Scientist: A proline in one of the target's helices lies at the heart of this site. The target is a deacetylase sirtuin-type domain-containing protein from Syntrophorhabdaceae, and the design is a 75-residue minibinder.

Target sequence: MADNATDRTNIEHSETAQRYDRLRKSIPFIRKPNVLLLTCGISGTFPNEVPLILQMVKEFDAFNEGNDPWNEHDFGAFDFRGEMIFWKIDDHKGHEGYELVLTVMLASEY

Starting design: NDEIEEQAITLAKMLLQYIITQAEEGDNPEEVLEFAPQRAENFLKAVKKSGEDELAEILEEYIKELIAELIKELQ

Computed backbone of the complex, before any changes:
Amino acid sequence: MADNATDRTNIEHSETAQRYDRLRKSIPFIRKPNVLLLTCGISGTFPNEVPLILQMVKEFDAFNEGNDPWNEHDFGAFDFRGEMIFWKIDDHKGHEGYELVLTVMLASEY
Amino acid sequence: NDEIEEQAITLAKMLLQYIITQAEEGDNPEEVLEFAPQRAENFLKAVKKSGEDELAEILEEYIKELIAELIKELQ
Repeated sequence: MADNATDRTNIEHSETAQRYDRLRKSIPFIRKPNVLLLTCGISGTFPNEVPLILQMVKEFDAFNEGNDPWNEHDFGAFDFRGEMIFWKIDDHKGHEGYELVLTVMLASEY
Repeated sequence: NDEIEEQAITLAKMLLQYIITQAEEGDNPEEVLEFAPQRAENFLKAVKKSGEDELAEILEEYIKELIAELIKELQ
């Protein structure tokens, strides 16, 4: 029997990953109702390097089973000058006036 | 060469949008924009410090143009 539930789940994950990729690839031009947030740790530790960090977030493609088990492209991590950087996308579904929120932070802030 | 130029254009746009976002979200947008040239200079110094001298030279030309246009449009 073809597994329609599995097929729908795979399609939904692909659609979610594409939607989240479109947001991330839109850096630096993310506008309402979506938002790009940088934490105090990022701006305090790397006040002059934000554009470099954002470029690495935009170009991130190192998804694997360990860090992206649902293939949604909603989280990533990379090293930047000895600090582990996290980024994540959360779907607020319109709550508080936001739809997608992309947050960039230090791993120590998690 | 073309790859370095594309990287410079992308980084210049990243810097510009970061400055615009700070001005739109901050309590003192005029102060953020007044210091935009200094923020750009500090970014260029950070790029040069990483040893990317050619990238920094190309980036400087694009940043000067973009910052000047930003200031003109907001006056």

How do they meet?

Colleague: These structures and binding effects are computed rather than measured, so they may be mistaken. The proline is target P51, covered by L11, M14 and L15 from the binder's first helix and F43 from its second. The first helix also reaches target P28, F29 and L38, while the second runs past the target's polar loop residues N48, E49 and R81. Each trial is compared with the reference, the best design so far.

Scientist: The first trial is K13Y/N42S/F43M. What happens?

Colleague: Predicted binding is reduced. In the reference, binder K13 rests on target F29, binder N42 on target N48, and binder F43 on target P51 and L52. The variant has no reliable placement, and no single swap can be blamed.

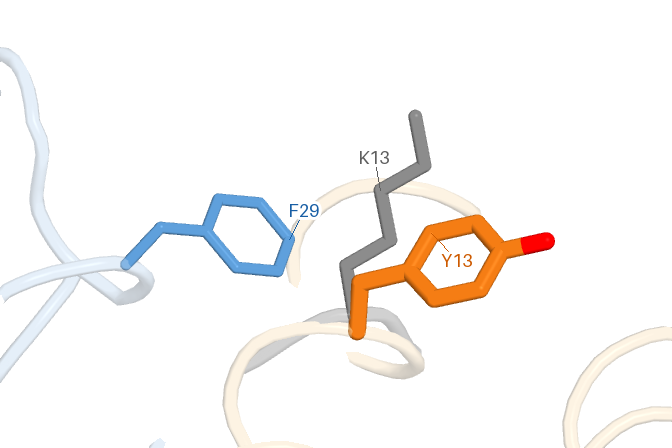
K13Y near target F29, with the variant laid onto the earlier design's pose, the old side chain gray, the new one orange and the target blue. Here and below, any dashes link polar atoms that lie close in one sampled model; the text goes by what most predictions agree on, which may be fewer bonds.

Scientist: What about F43Y alone?

Colleague: The modelled interface deteriorates. Tyrosine adds a hydroxyl to a ring lying against target P51 and L52. A polar group may be costly on that nonpolar surface, but the pose is too uncertain to confirm it.

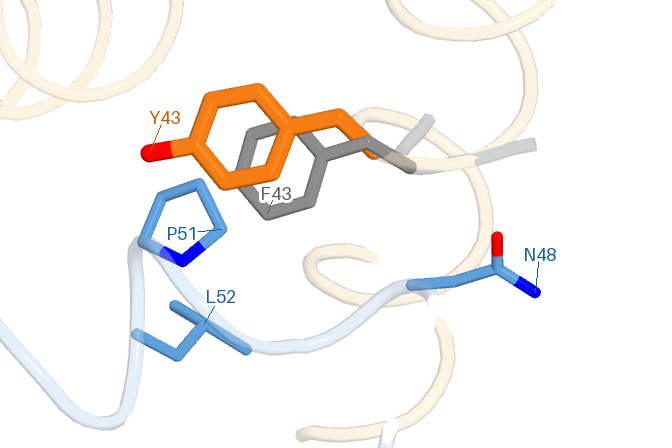
F43Y beside target N48, P51 and L52.

Scientist: And Q17R, in the first helix?

Colleague: That is expected to reduce affinity. Glutamine lies against target P28 and F29, whereas the arginine variant cannot be placed with confidence. Possibly a charge suits this hydrophobic loop poorly. The starting design remains the reference.

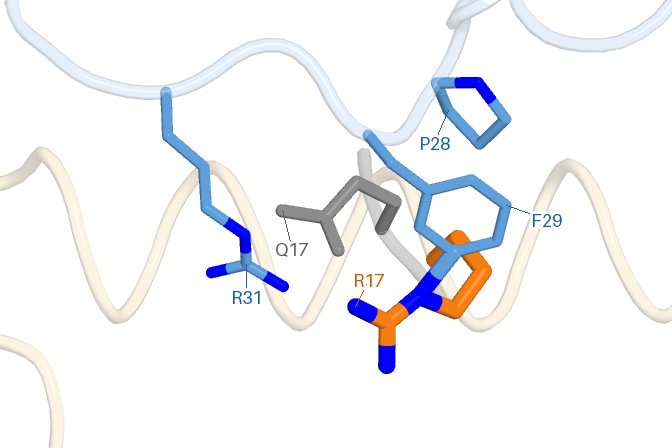
Q17R with target P28, F29 and R31.

Scientist: How does Q17F/A46V/S50D fare?

Colleague: Predicted binding is greatly improved, and this becomes the reference. Binder F17 keeps target P28 and trades F29 for L36 and L54, plausibly burying more hydrophobic surface. In the second helix, V46 touches target N48 as well as E49, and D50 turns serine's hydrogen bond with target R81 into a salt bridge. Binder Y18 also gains a hydrogen bond to the backbone of target P47. The swaps arrive together, so their separate contributions are unknown.

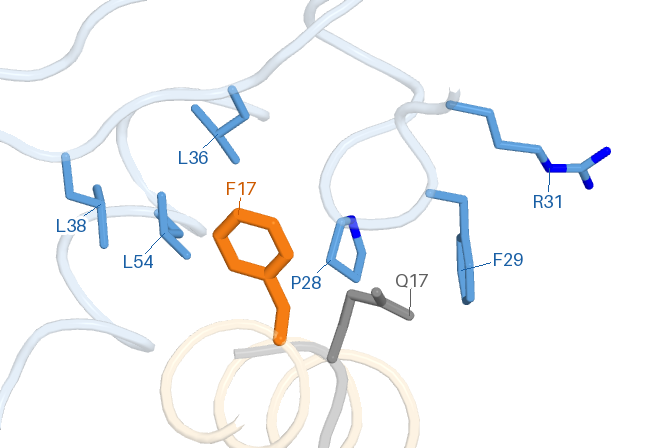
Q17F among target P28, F29, L36 and L54.

Scientist: What does L11F/M14N/Y18F do?

Colleague: The modelled interface deteriorates sharply, leaving no dependable pose. In the reference, binder L11 and M14 cover the target helix around P51 and Q55, and binder Y18 lies on target L38, S43 and V50. Asparagine is shorter and more polar than methionine, while phenylalanine adds bulk at 11 and removes the hydroxyl at 18. Any of these could contribute.

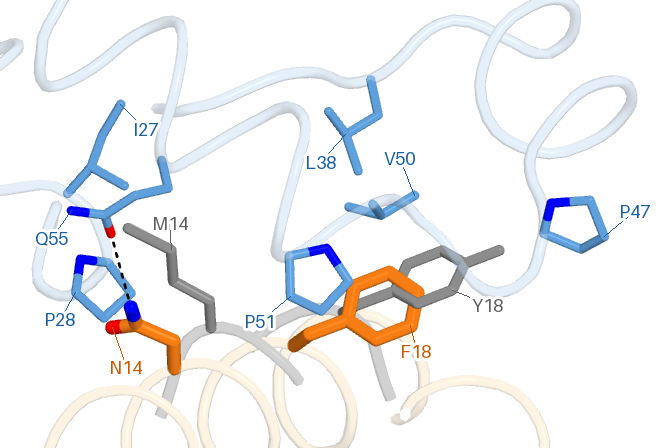
M14N/Y18F with target I27, P28, L38, P47 and P51.

Scientist: And M14L/F17K/E65K?

Colleague: Predicted binding is greatly reduced. Binder L14 lacks methionine's contacts with target I27 and K58, and binder L11 leaves target P51. Binder K17 keeps target P28 and L36 but loses L54, bringing a charge to a nonpolar patch. Position 65, in the binder's third helix, has no lasting target contact either way.

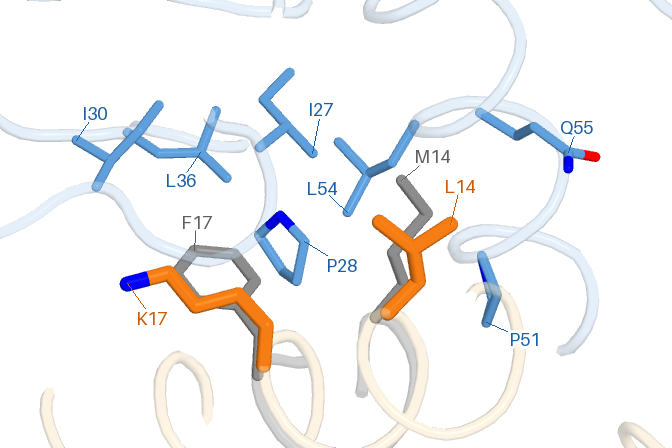
M14L/F17K near target I27, P28, L36 and L54.

Scientist: What does M14L do by itself?

Colleague: Predicted binding is essentially unchanged, so methionine stays. The same contacts disappear at binder positions 11 and 14, while binder N42 gains a hydrogen bond to target N48. This suggests the previous loss involves the other swaps, more probably F17K, which faces the target.

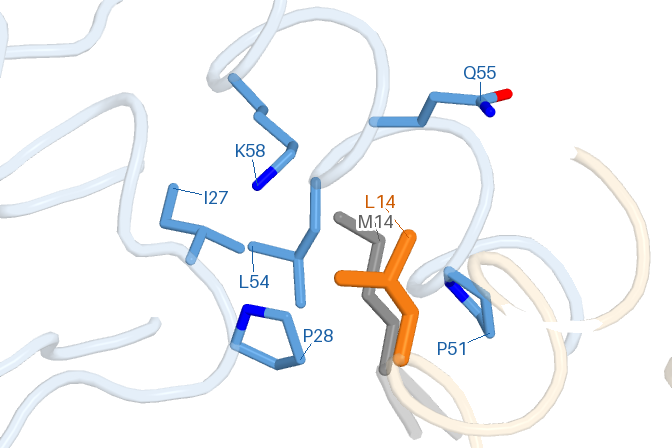
M14L with target I27, P28, P51, L54 and K58.

Scientist: How about T10E?

Colleague: It is expected to leave affinity about the same, and is not carried forward. Threonine has no steady partner, whereas glutamate forms a salt bridge with target K58. Binder M14 meanwhile loses target I27. That loss, or the cost of drawing charges away from water, may offset the new pairing.

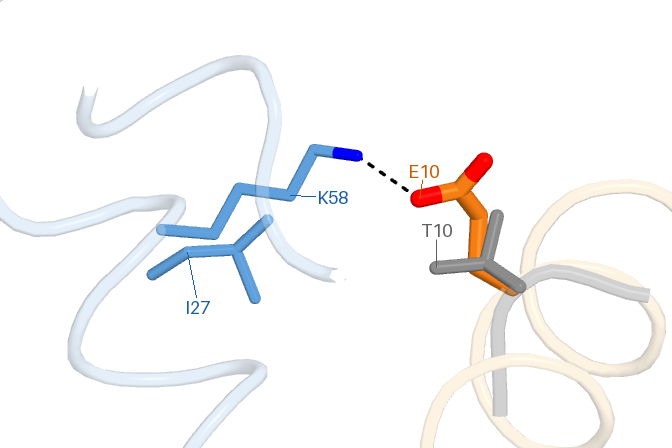
T10E beside target I27 and K58.

Scientist: What comes of L11G/M14P/Q22W?

Colleague: Predicted binding is reduced severely, and no trustworthy pose emerges. Binder L11 and M14 normally cover target P51, while binder Q22 only grazes target S43. Glycine and proline remove much of that packing surface and both tend to destabilize helices, so the binder's first helix may itself suffer.

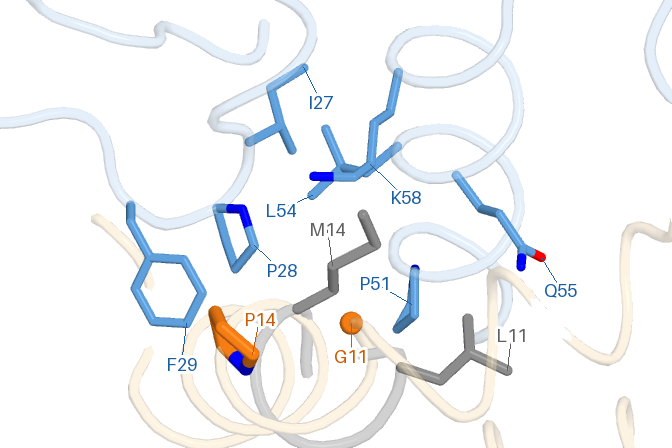
L11G/M14P laid onto the earlier design's pose, near target P28, P51, L54 and Q55.

Scientist: And L11I/M14W/V46A?

Colleague: This is expected to reduce affinity greatly. Tryptophan may be too bulky for methionine's place between the target's P28 loop and P51 helix. But isoleucine also changes the shape facing target L52, and alanine shortens the side chain facing target N48. Without a credible pose, the cause stays open.

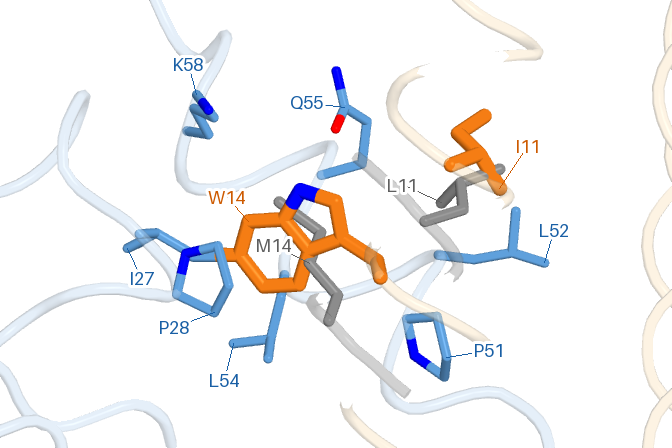
L11I/M14W with target P28, P51, L52 and Q55.

Scientist: Where does K13W/Y18W/V46D lead?

Colleague: The modelled interface deteriorates badly. Both tryptophans preserve the old contacts, including target F29 for position 13 and the target P47 backbone for position 18. Binder D46 forms a salt bridge with target R81 but sits near the negative target E49, so repulsion is one plausible cause. Binder R39 also loses its hydrogen bond to the target P47 backbone, and binder N42 leaves target N48. New contacts from binder Q7 and T10 to target Q55 and K58 apparently do not compensate.

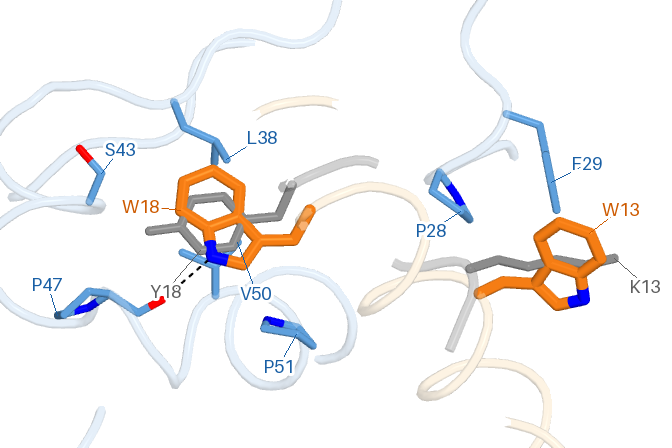
K13W/Y18W near target F29, L38, P47 and V50.

Scientist: What about M14I/F17I/N42K?

Colleague: Predicted binding is reduced. Binder I14 loses target K58, binder I17 touches target P28 and F29 without reaching L36 or L54, and binder K42 still meets target N48. Binder Y18 and R39 both lose their hydrogen bonds to the target P47 backbone. The shorter, branched isoleucines may seat the helix differently, though no swap is isolated.

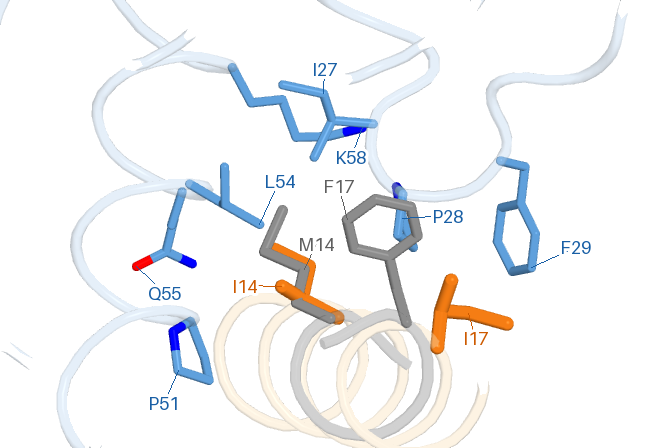
M14I/F17I with target P28, F29, L54 and K58.

Scientist: And T21I?

Colleague: The modelled interface improves, making this the reference. Threonine has no stable contact, but isoleucine reaches from the first helix to L38 on a target strand, probably extending the hydrophobic patch. Binder Y18 adds packing against target P47, and binder N42 gains a hydrogen bond to target N48. The improvement comes despite binder L11 leaving target P51 and binder F17 leaving target L54.

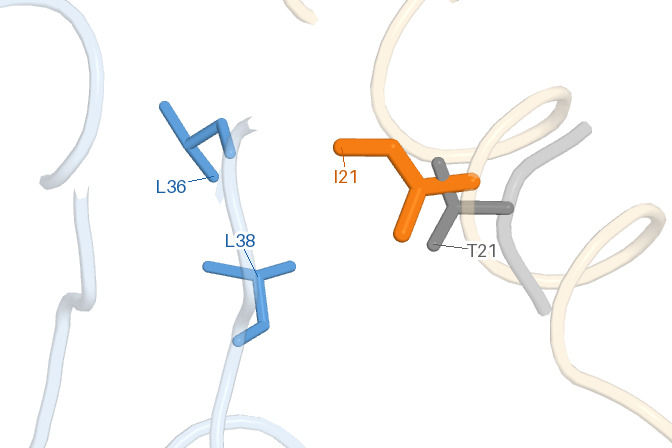
T21I beside target L36 and L38.

Scientist: How does Y18I/F43Y/D50E compare?

Colleague: Predicted binding is much reduced, with no convincing placement. The swaps remove the ring and hydroxyl facing target L38 and P47, add a hydroxyl near target P51 and L52, and lengthen the acid paired with target R81. F43Y is unfavorable alone in the starting design, but its share here is unknown.

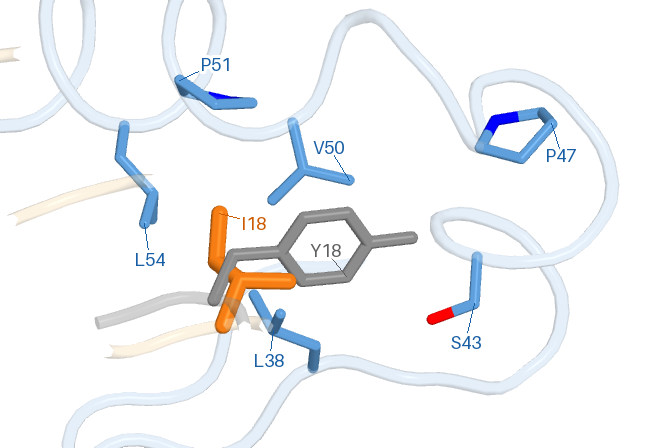
Y18I with target L38, P47 and V50.

Scientist: What happens with T10S/F17Y/F43Y?

Colleague: The modelled interface deteriorates markedly. Binder S10 hydrogen-bonds to target Q55, which threonine only brushes. Binder Y17 keeps target P28 and L36 while exchanging I27 for L54, and binder Y43 still covers target P51 and L52. Target N48 loses its hydrogen bond from binder N42 and its packing with binder V46. These modest changes hardly explain so large a loss, though partly burying the new hydroxyls could be costly.

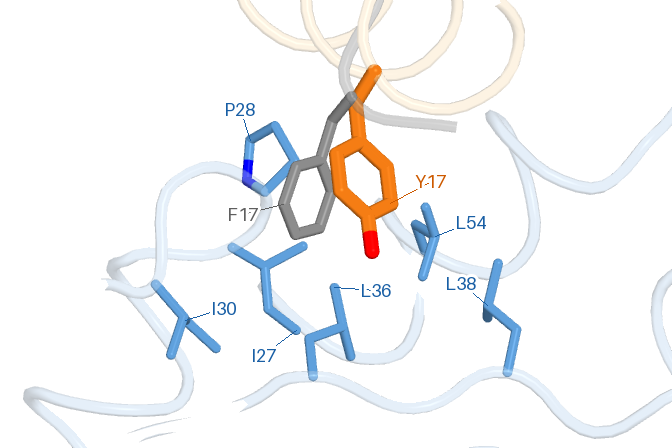
F17Y among target I27, P28, L36 and L54.

Scientist: And Q7S?

Colleague: Predicted binding is about unchanged, and the reference stays. Glutamine only skims target Q55 and serine has no regular contact, so this early part of the first helix seems to contribute little.

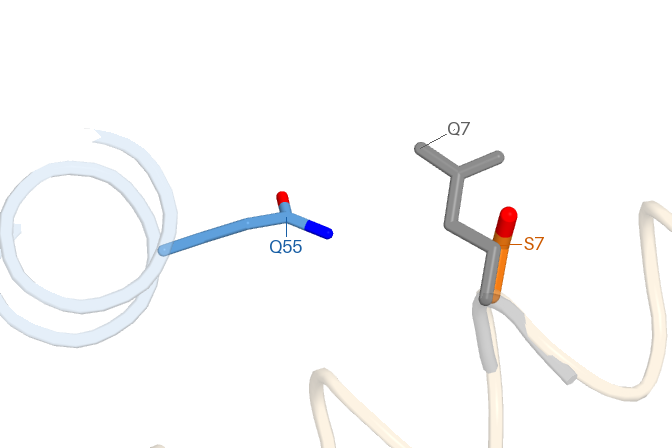
Q7S near target Q55.

Scientist: What does Y18I do alone?

Colleague: It is expected to reduce affinity. Isoleucine keeps target V50 and picks up P51 and L54, but gives up L38 and P47, including the backbone hydrogen bond. Binder R39 and N42 lose their hydrogen bonds to the same target loop. Although binder L11 and F17 regain target P51 and L54 respectively, that packing does not seem to replace the hold on the loop.

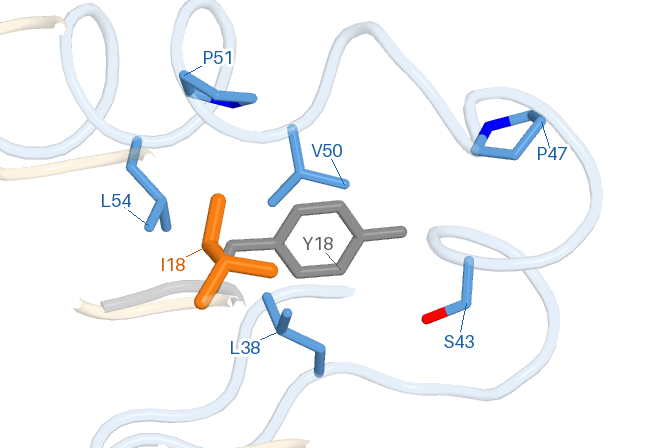
Y18I beside target L38, P47, V50, P51 and L54.

Scientist: How about L11T/L15A/Y18A?

Colleague: Predicted binding is greatly reduced. Binder T11 loses target L52, binder A15 still touches target P51, and binder A18 scarcely reaches target V50 and L54. The hydrogen bonds to target P47 and N48 disappear, and binder M14 leaves target K58. The smaller side chains probably leave the central surface poorly covered.

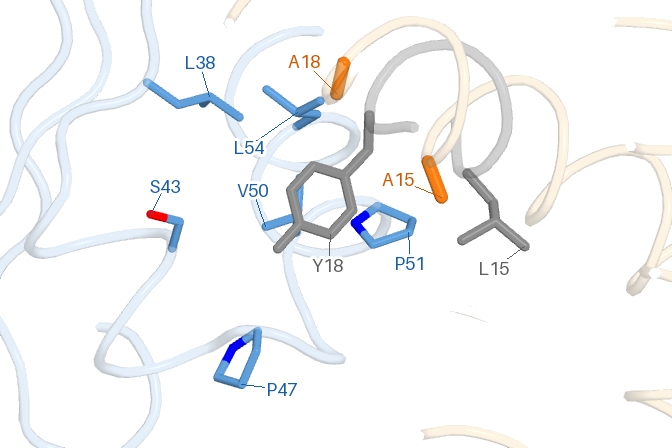
L15A/Y18A with target L38, P47, V50 and P51.

Scientist: Which design is best overall?

Colleague: The one carrying Q17F/T21I/A46V/S50D, whose predicted binding is greatly improved over the start and whose interface is modelled with confidence.

Final design: NDEIEEQAITLAKMLLFYIIIQAEEGDNPEEVLEFAPQRAENFLKVVKKDGEDELAEILEEYIKELIAELIKELQ

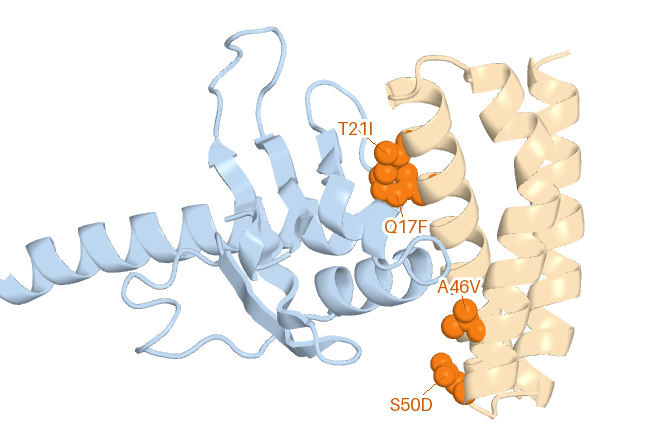
The whole final complex, with the target pale blue, the binder pale orange and the Q17F/T21I/A46V/S50D side chains as orange spheres.

Scientist: So what does this target want from a binder?

Colleague: The predictions favor hydrophobic cover over target P51 and L52, supplied by binder L11, M14, L15 and F43, with leucine also tolerated at 14. They favor extending that cover to target L36 and L38 through phenylalanine at binder position 17 and isoleucine at 21, though only the isoleucine's benefit is isolated.

Along the target's P47 to E49 loop, they favor an aromatic hydrogen-bond donor at binder position 18, supported by hydrogen bonds from binder R39 and N42. A small hydrophobic valine at binder position 46 and an aspartate at 50, facing target R81, belong to the best combination.

They disfavor arginine at binder position 17, tyrosine at 43 and isoleucine at 18. Combined swaps also suggest avoiding lysine at 17, an acid beside target E49, and small or helix-breaking residues on the first helix's binding face. An extra salt bridge to target K58 brings no clear predicted gain.